# Substitutions in an antibody Fv against a DNA alkylation repair protein

The target was a DNA alkylation repair protein from Bacillaceae: MNSYIQELVNVYSKHTDVEYAEWSKKYLRNQFEFLGIRSPIRRTLTKQFMKEHGLPTESNRKDIILMLWDLPEREYQKAALDILEKEKKNLCAEDMPWLVNLIVSK

The starting Fv, with VH and VL each numbered sequentially, was: VH: QVQLVQSGAEVKKPGASVKVSCETSGYNSVALFFSWVRQAPGHGLEWMGWIDRLREKTNYAQKLQGRVTMTTDTSTSTAYMELRSLRSDDTAVYYCARRQPGRRYLGYWGQGTLVTVSS VL: DIQMTQSPSSVSASVGDRVTITCRASQGISSYLAWFQHKPGKAPKLLIYAAINLQSGVPSRFSGSGSGTDFTLTISSLQPEDFATYYCQQTYSSRWTFGQGTRLEIK

A model of the two together, with the target as the first chain:
């Protein structure tokens, strides 16, 4: 199992809010599952996580993003996007097919 | 696009075991969660269970407890379902399936694997 | 486990007809309900998720409604490709269950 993903899941799991998760789910017509982490808090947690653990390496970046995308809770897809934003200069033409497929799968 | 390709049809005798494989390919070939569903001739869809690799959990249908094992091999992006102590009423088409991103519903399915149990 | 009961067990209809299929859960499942279409020799196809949301690529003649224990799938104007068996599935509990199925046949 990838320890980078496990640590991010551990960080997010400590900040869940069941009532906010249910509200978020209803607000979006039950299209997505949620942990219930408000956006400013989630962004702060992700920024701190990347500061402490760094960004994915070239060799594991794709796998980490795909693993986050596979998780049911929407906050993990948002975390994947935050990581990709920090990584955008390091992406190359080989990444475009899987990145395009990721975006359209939403 | 996500594609799930399952192993080929199998013929087994009662009492034997079968292990069906399910390989994921496409843009999201790294899969942490699989579910298995079967359909016996003349019957409806029957949920068999799911495996969650990230959380290291499995959950099986009550009637299959003790006879089924679901595993994954992340290095090959392959899921496995093993059913033991086969009976004739285990004759069915077996499907693997995956969730859509951010949801808990099975949007991606394998082509199915026919398992025939006969003496 | 949560029992899912579909009605009717089968329905005979003509192209152009409106068809309604119901699914009842033995306990409240909120909106954790999916509808599938299944044709012989093919994998099941997700039509509706979370009771009301149309899956990408599914024609708009399909719609879902309901929450709690009572759910409905509606096909507003049947097409030849819609003759199939339809299943509801709950994903509310840790052990998922399907309804017994509703066969939609040509009249």
């Amino acid at each position: 199992m990838n320890s980078y993903i496990q640590e991010l899941v551990n960080v997010y799991s400590k900040h869940t809010d069941v009532e906010y998760a249910e509200w978020s789910k209803k607000y979006l017509r039950n299209q997505f599952e949620f942990l219930g982490i408000r956006s400013p808090i989630r962004r702060t947690l992700t920024k701190q996580f990347m500061k402490e653990h760094g960004l994915p390496t070239e060799s594991n970046r794709k796998d980490i993003i795909l693993m986050l995308w596979d998780l049911p809770e929407r906050e993990y897809q948002k975390a994947a996007l935050d990581i990709l934003e920090k990584e955008k200069k390091n992406l190359c033409a080989e990444d475009m097919p899987w990145l395009v497929n990721l975006i359209v799968s939403k | 696009q996500v594609q799930l390709v399952q192993s080929g049809a199998e013929v087994k005798k009662p009492g034997a075991s079968v292990k069906v494989s399910c390989e994921t390919s496409g843009y999201n070939s790294v899969a942490l969660f699989f579910s298995w569903v079967r359909q016996a001739p003349g019957h409806g869809l029957e949920w068999m269970g799911w495996i969650d690799r990230l959380r290291e959990k499995t959950n099986y249908a009550q009637k299959l407890q003790g006879r089924v094992t679901m595993t994954t091999d992340t290095s090959t992006s392959t899921a496995y379902m093993e059913l033991r102590s086969l009976r004739s009423d285990d004759t069915a088409v077996y499907y693997c399936a995956r969730r859509q991103p951010g949801r808990r519903y099975l949007g991606y399915w394998g082509q199915g694997t026919l398992v025939t149990v006969s003496s | 486990d949560i029992q899912m009961t579909q009605s009717p067990s089968s329905v005979s209809a003509s192209v152009g007809d409106r068809v309604t299929i119901t699914c009842r859960a033995s306990q409240g499942i909120s909106s954790y309900l999916a509808w599938f279409q299944h044709k012989p020799g093919k994998a099941p196809k997700l039509l509706i998720y979370a009771a009301i949301n149309l899956q990408s690529g599914v024609p708009s003649r399909f719609s879902g409604s309901g929450s709690g224990t009572d759910f409905t799938l509606t096909i507003s104007s049947l097409q030849p490709e819609d003759f199939a068996t339809y299943y509801c599935q709950q994903t509310y509990s840790s052990r998922w269950t399907f309804g017994q199925g509703t066969r939609l046949e040509i009249k």

All structures and binding outcomes were predictions, untested by experiment.

## Around the target's Asp70 and Pro72

Design 1 took the starting Fv as its template and changed VH valine 30 to threonine, arginine 99 to leucine and glycine 102 to aspartate. On the target, the valine had touched Asp63, Leu66 and Met67, the arginine Asp70 and Pro72, and the glycine Glu33. Predicted affinity fell sharply, and no reliable complex emerged.

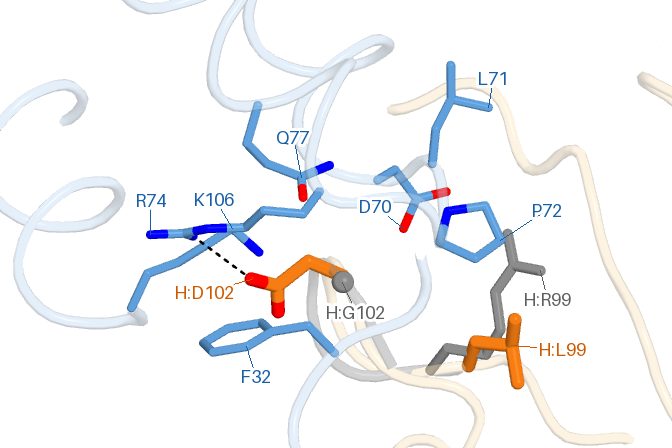
VH glycine 102 to aspartate and arginine 99 to leucine (old gray, new orange), near target Asp70 and Pro72 (blue). Throughout, dashed lines are the polar contacts of just the one model drawn; the description keeps to bonds found in a majority of the models.

Design 2 changed VH arginine 99 to tyrosine, VH tyrosine 108 to phenylalanine and VL alanine 50 to threonine. The arginine had hydrogen-bonded to the target's Asp70 backbone and the alanine had touched its Asn30, while VH Tyr108 lacked steady contacts. A large predicted loss followed, with the binding mode unresolved. Both designs had removed VH Arg99, making it a suspect.

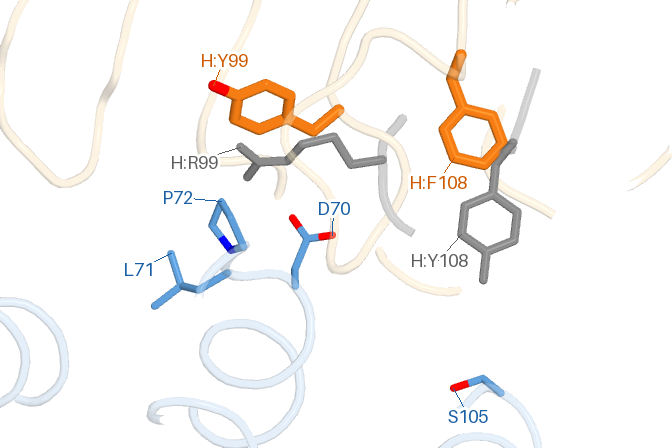
VH arginine 99 to tyrosine and tyrosine 108 to phenylalanine, with target Asp70 and Pro72.

In design 3, VH arginines 98, 103 and 104 all became asparagine. They had bonded to target Asp70, Gln31 and Glu33, respectively. Predicted affinity was essentially unchanged. Two salt bridges disappeared, but the Fv shifted and VH Ser29 hydrogen-bonded to target Asp70, perhaps compensating.

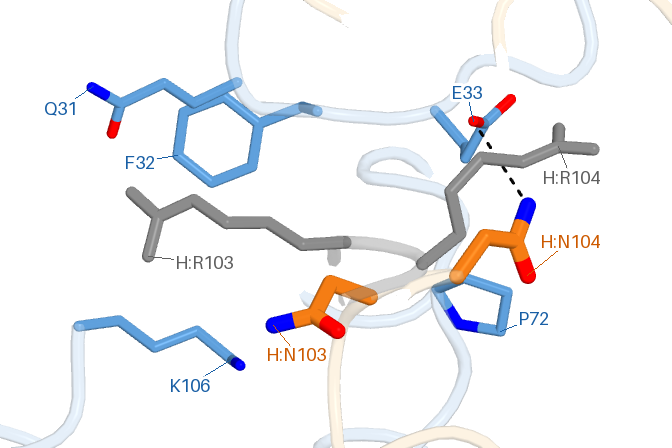
VH arginines 103 and 104 to asparagine, near target Gln31, Glu33 and Pro72.

## The target's Arg29–Glu33 loop and the helical surfaces

Design 4 changed VH asparagine 28 to leucine, VH arginine 103 to proline and VL tyrosine 32 to proline. Their target partners had been Leu66, Gln31 and Lys25, respectively. It was expected to be a much weaker binder and could not be placed reliably. Proline restricts the backbone, so either one may have distorted its loop.

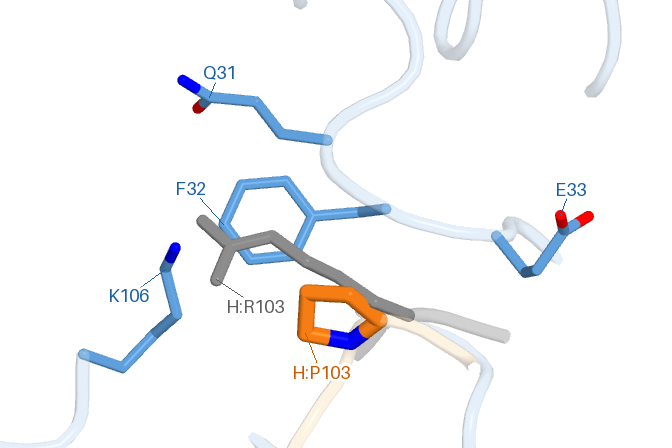
VH arginine 103 to proline, near target Gln31 and Phe32.

Design 5 changed VH asparagine 28 to phenylalanine beside target Leu66, plus VL isoleucine 52 to aspartate and asparagine 53 to leucine. The isoleucine had grazed target Arg29, and VL Asn53 had bonded to its backbone. Predicted affinity was far lower. No dependable structure showed why, although leucine's side chain could not have kept that hydrogen bond.

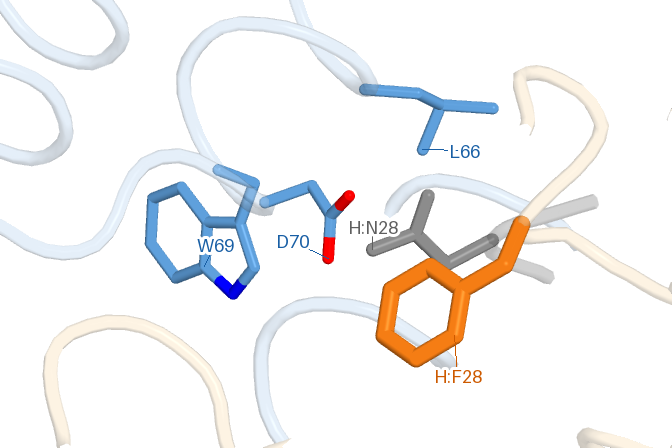
VH asparagine 28 to phenylalanine, near target Leu66 and Trp69.

Design 6 changed VH arginine 99 to lysine, VH glycine 102 to asparagine and VL tyrosine 49 to phenylalanine. The first two had bonded to the target backbone at Asp70 and Glu33, and the tyrosine had rested against Gln31. The set was predicted to impair binding severely, leaving the contacts uncertain. Keeping a positive charge at VH 99 did not suffice in this combination.

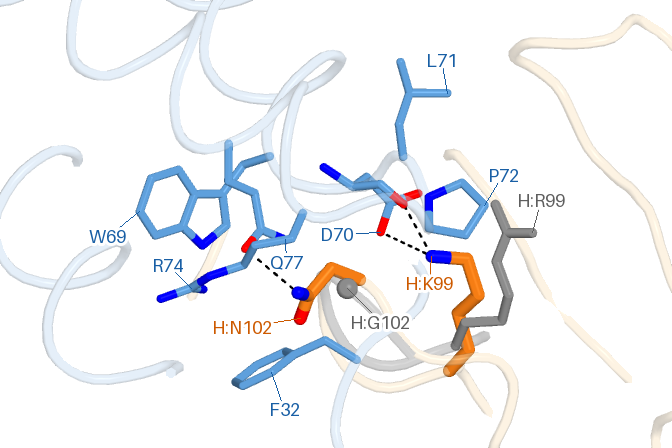
VH glycine 102 to asparagine and arginine 99 to lysine, near target Asp70 and Pro72.

Design 7 changed VH phenylalanine 33 to arginine, leucine 54 to glycine and arginine 55 to valine. On the target, the phenylalanine had brushed Asp70, the leucine had covered Met1, Ile5, Val9 and Leu71, and the arginine had paired with Glu73. Predicted affinity dropped steeply, with no settled orientation. Glycine plausibly left that hydrophobic patch uncovered.

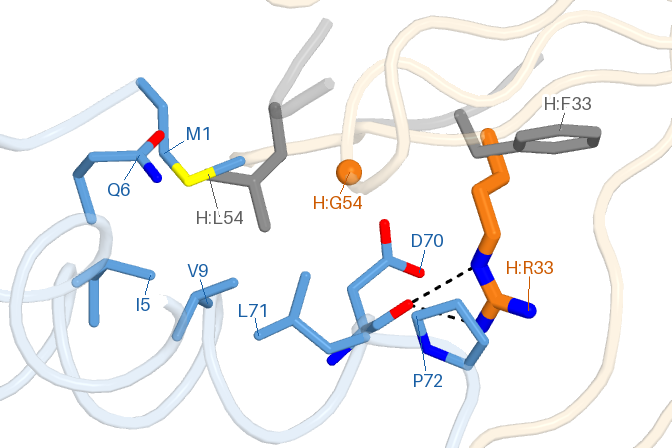
VH leucine 54 to glycine and phenylalanine 33 to arginine, near target Ile5, Val9 and Asp70.

Design 8 changed VH proline 101 to alanine, VH arginine 103 to valine and VL alanine 50 to tyrosine, replacing residues that had met target Trp69, Gln31 and Asn30, respectively. Predicted affinity held level. The tyrosine lay against target Asn30, Phe32 and Glu33 and hydrogen-bonded to the last. This may have offset lighter VH contacts and the lost bond from VL Asn53 to target Arg29.

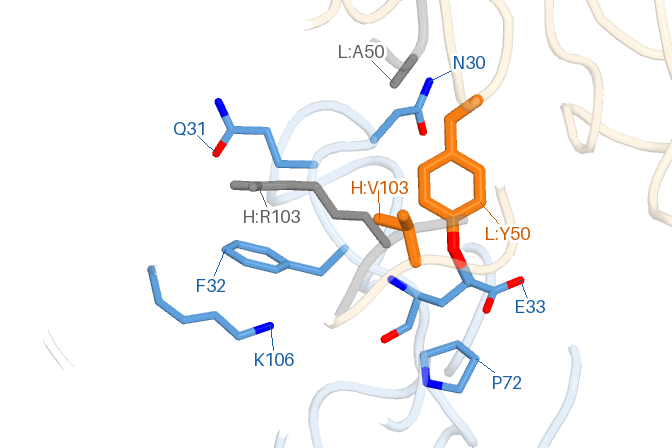
VL alanine 50 to tyrosine and VH arginine 103 to valine, near target Asn30 to Glu33.

Design 9 changed VH leucine 32 and arginine 103 to glutamate, and VL asparagine 53 to leucine. VH Leu32 had packed against target Met67 and Leu71, while the others had bonded to the target's Gln31 and Arg29. The predicted loss was large and the complex poorly defined. Burying a charge against nonpolar side chains is costly and may have contributed.

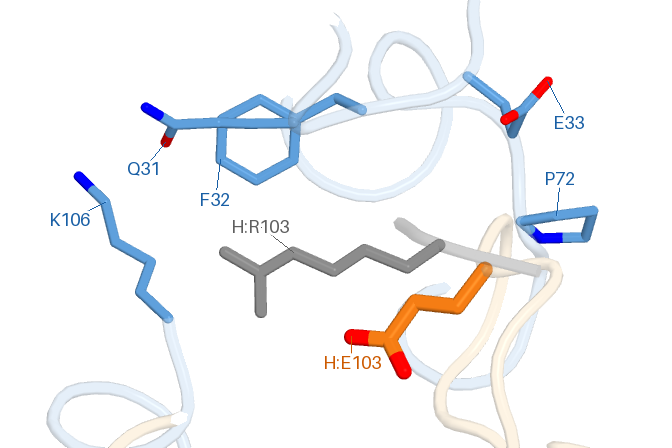
VH arginine 103 to glutamate, overlaid on the template's pose near target Gln31 and Glu33.

Design 10 changed VH leucine 54 to methionine, proline 101 to asparagine and arginine 104 to tyrosine. These had contacted the target's Ile5 patch, Trp69 and Glu33, respectively. Neither gain nor loss was predicted. Methionine, also nonpolar, kept the patch covered, and the asparagine bonded to target Ser105, possibly balancing lost salt bridges to target Glu33 and Asp70.

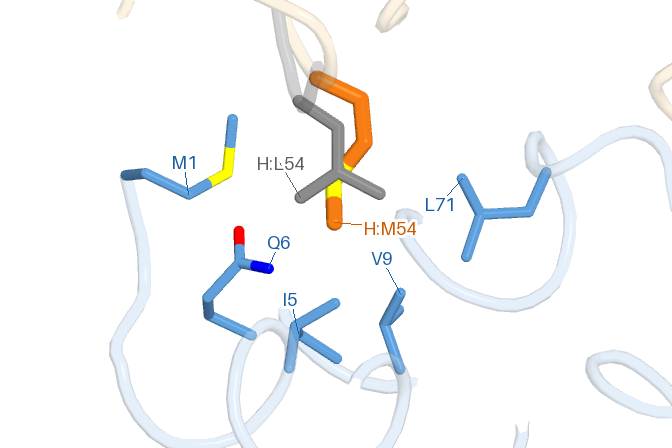
VH leucine 54 to methionine, near target Met1, Ile5, Val9 and Leu71.

## CDR-H1, CDR-H3 and the VL contacts

Design 11 changed VH valine 30 to leucine and VL tyrosines 32 and 49 to phenylalanine. The valine had touched target Asp63, Leu66 and Met67, and the tyrosines target Lys25 and Gln31. Predicted affinity fell greatly, and no trustworthy arrangement was found. Crowding by leucine or loss of the tyrosine hydroxyls could have been responsible.

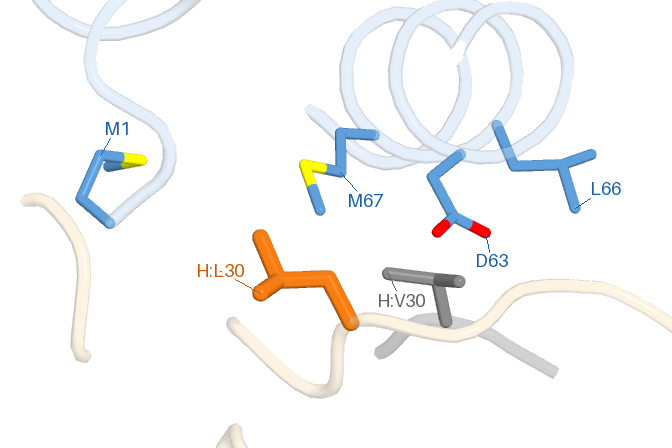
VH valine 30 to leucine, near target Asp63, Leu66 and Met67.

Design 12 changed VH tyrosine 27 to glutamine, VH arginine 99 to phenylalanine and VL alanine 50 to glutamine. On the target, the tyrosine had met Asn101, the arginine Asp70 and Pro72, and the alanine Asn30. A far weaker binder was expected. Its contacts were unresolved, but removing VH Arg99 was again a possible cause.

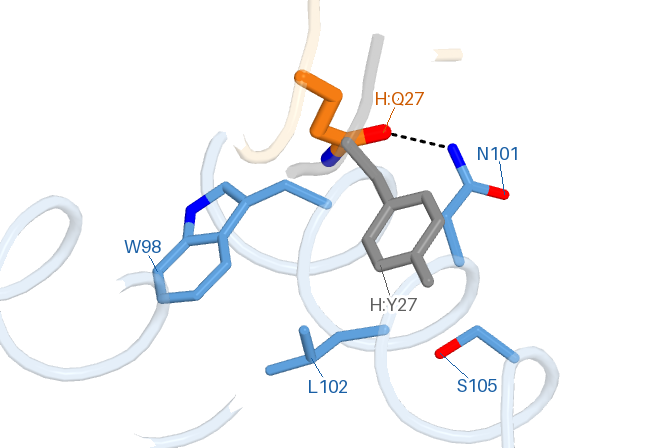
VH tyrosine 27 to glutamine, near target Trp98 and Asn101.

Design 13 changed VH asparagine 28 to phenylalanine, VH glycine 107 to alanine and VL threonine 91 to aspartate. Only the asparagine had steadily touched the target, at Leu66. The result was a large predicted gain, and this design became the template.

The ring spread across target Leu66, Trp69, Leu102 and Ser105, while the other two substitutions made no steady contact. VH Gly102 also gained a backbone bond to target Trp69. Burial of nonpolar surface was the likeliest explanation, though the phenylalanine was never tried alone. Design 5 had carried it too, suggesting that the VL substitutions caused that loss.

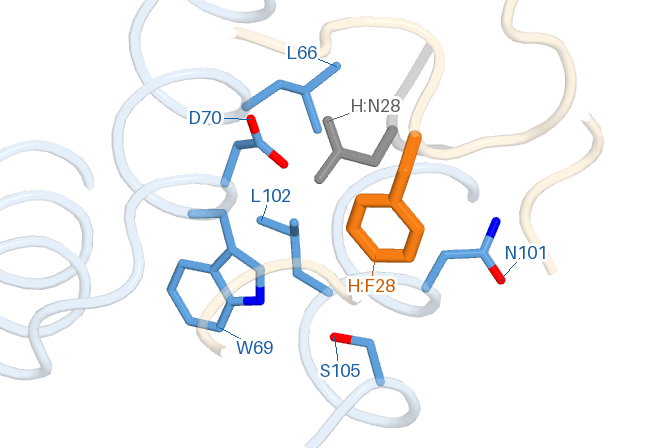
VH asparagine 28 to phenylalanine, near target Leu66, Trp69, Leu102 and Ser105.

On this template, design 14 changed VH arginine 99 to lysine, VH arginine 104 to tryptophan and VL asparagine 53 to glutamine. Their target partners had been Pro72, Glu33 and Arg29, respectively. Predicted affinity was much lower and the placement uncertain. Designs 3 and 10 had tolerated losing the Glu33 salt bridge, so tryptophan's bulk or the other substitutions seemed likelier causes.

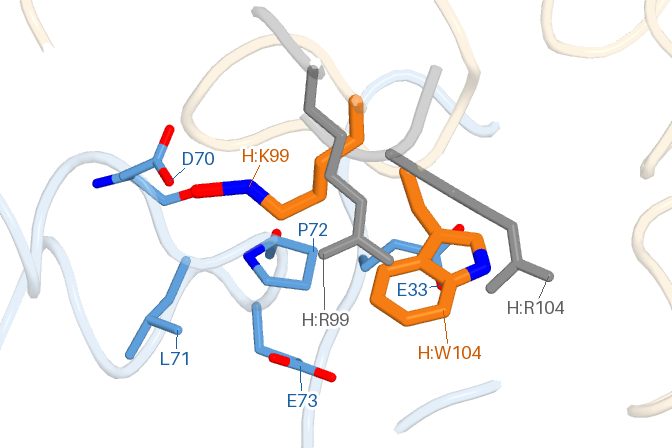
VH arginine 99 to lysine and arginine 104 to tryptophan, near target Glu33 and Pro72.

Design 15 changed VH arginine 55 to lysine and arginines 99 and 103 to phenylalanine. The first had only skimmed the target, while the others lay against its Pro72 and Phe32. This was predicted to impair binding heavily and gave no credible complex, like every other design lacking VH Arg99.

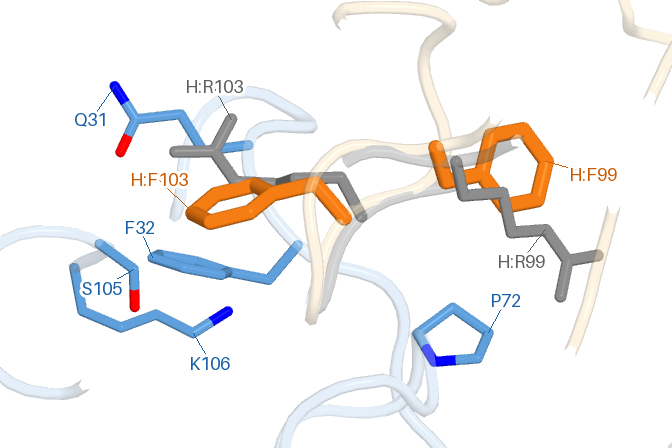
VH arginines 99 and 103 to phenylalanine, near target Phe32 and Pro72.

Design 16 changed VH valine 30 and arginine 104 to lysine, and VL tyrosine 32 to aspartate. On the target, the valine had touched Leu66 and Met67, the arginine Glu33, and the tyrosine Lys25. Predicted affinity rose, and all three substitutions entered the template.

VH Lys30 formed a salt bridge with target Asp63, as did VL Asp32 with target Lys25, while VH Lys104 retained the one with target Glu33. VH Tyr27 added contacts with target Leu66 and Trp98. Together these apparently outweighed a lost backbone bond to target Asp70 and two like-charge approaches, VH Lys104 to target Lys25 and VL Asp32 to target Glu33.

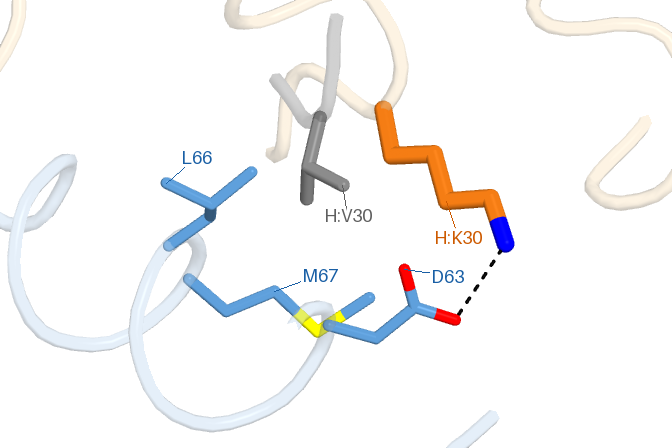
VH valine 30 to lysine, near target Asp63 and Met67.

Design 17 changed VH proline 101, VH arginine 103 and VL serine 31 to glycine. They had contacted target Asp70, Gln31 and Asn30, respectively. A large predicted loss resulted. The latter two hydrogen bonds vanished and VH Tyr27 lost its bonds to the target backbone, although contacts formed elsewhere. The glycines may also have made the loops too flexible.

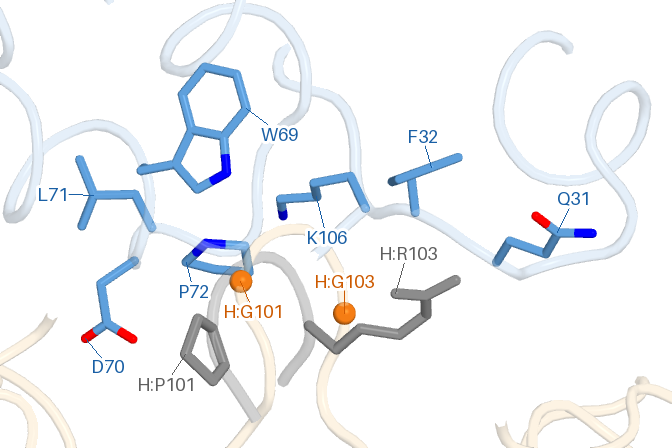
VH proline 101 and arginine 103 to glycine, near target Gln31, Asp70 and Lys106.

## The whole interface

The best was design 16, expected to be a far stronger binder than the start. It carried VH Phe28, Lys30, Lys104 and Ala107 with VL Asp32 and Asp91: VH: QVQLVQSGAEVKKPGASVKVSCETSGYFSKALFFSWVRQAPGHGLEWMGWIDRLREKTNYAQKLQGRVTMTTDTSTSTAYMELRSLRSDDTAVYYCARRQPGRKYLAYWGQGTLVTVSS VL: DIQMTQSPSSVSASVGDRVTITCRASQGISSDLAWFQHKPGKAPKLLIYAAINLQSGVPSRFSGSGSGTDFTLTISSLQPEDFATYYCQQDYSSRWTFGQGTRLEIK

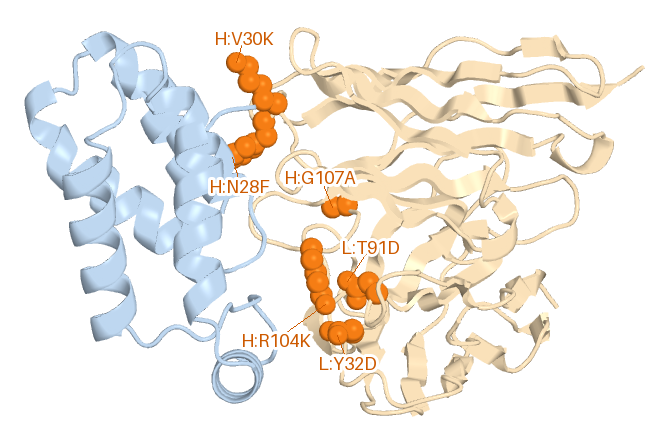
The final complex, with the target pale blue, the Fv pale orange and substituted side chains as orange spheres.

The predictions favored aromatic rings at VH 27 and 28 against the target's Leu66, Trp69, Trp98 and Leu102, and nonpolar side chains at VH 32 and 54 around its Leu71. They also favored positive charges at VH 30 and 104 and a negative one at VL 32, facing target Asp63, Glu33 and Lys25. VH 98, 101, 103 and 104 tolerated some replacements.

They argued for keeping VH Arg99 and Gly102 and VL Tyr49 and Asn53, and against adding prolines or glycines to contact loops or a charge at VH 32. Because substitutions always came in groups, each preference remained an inference.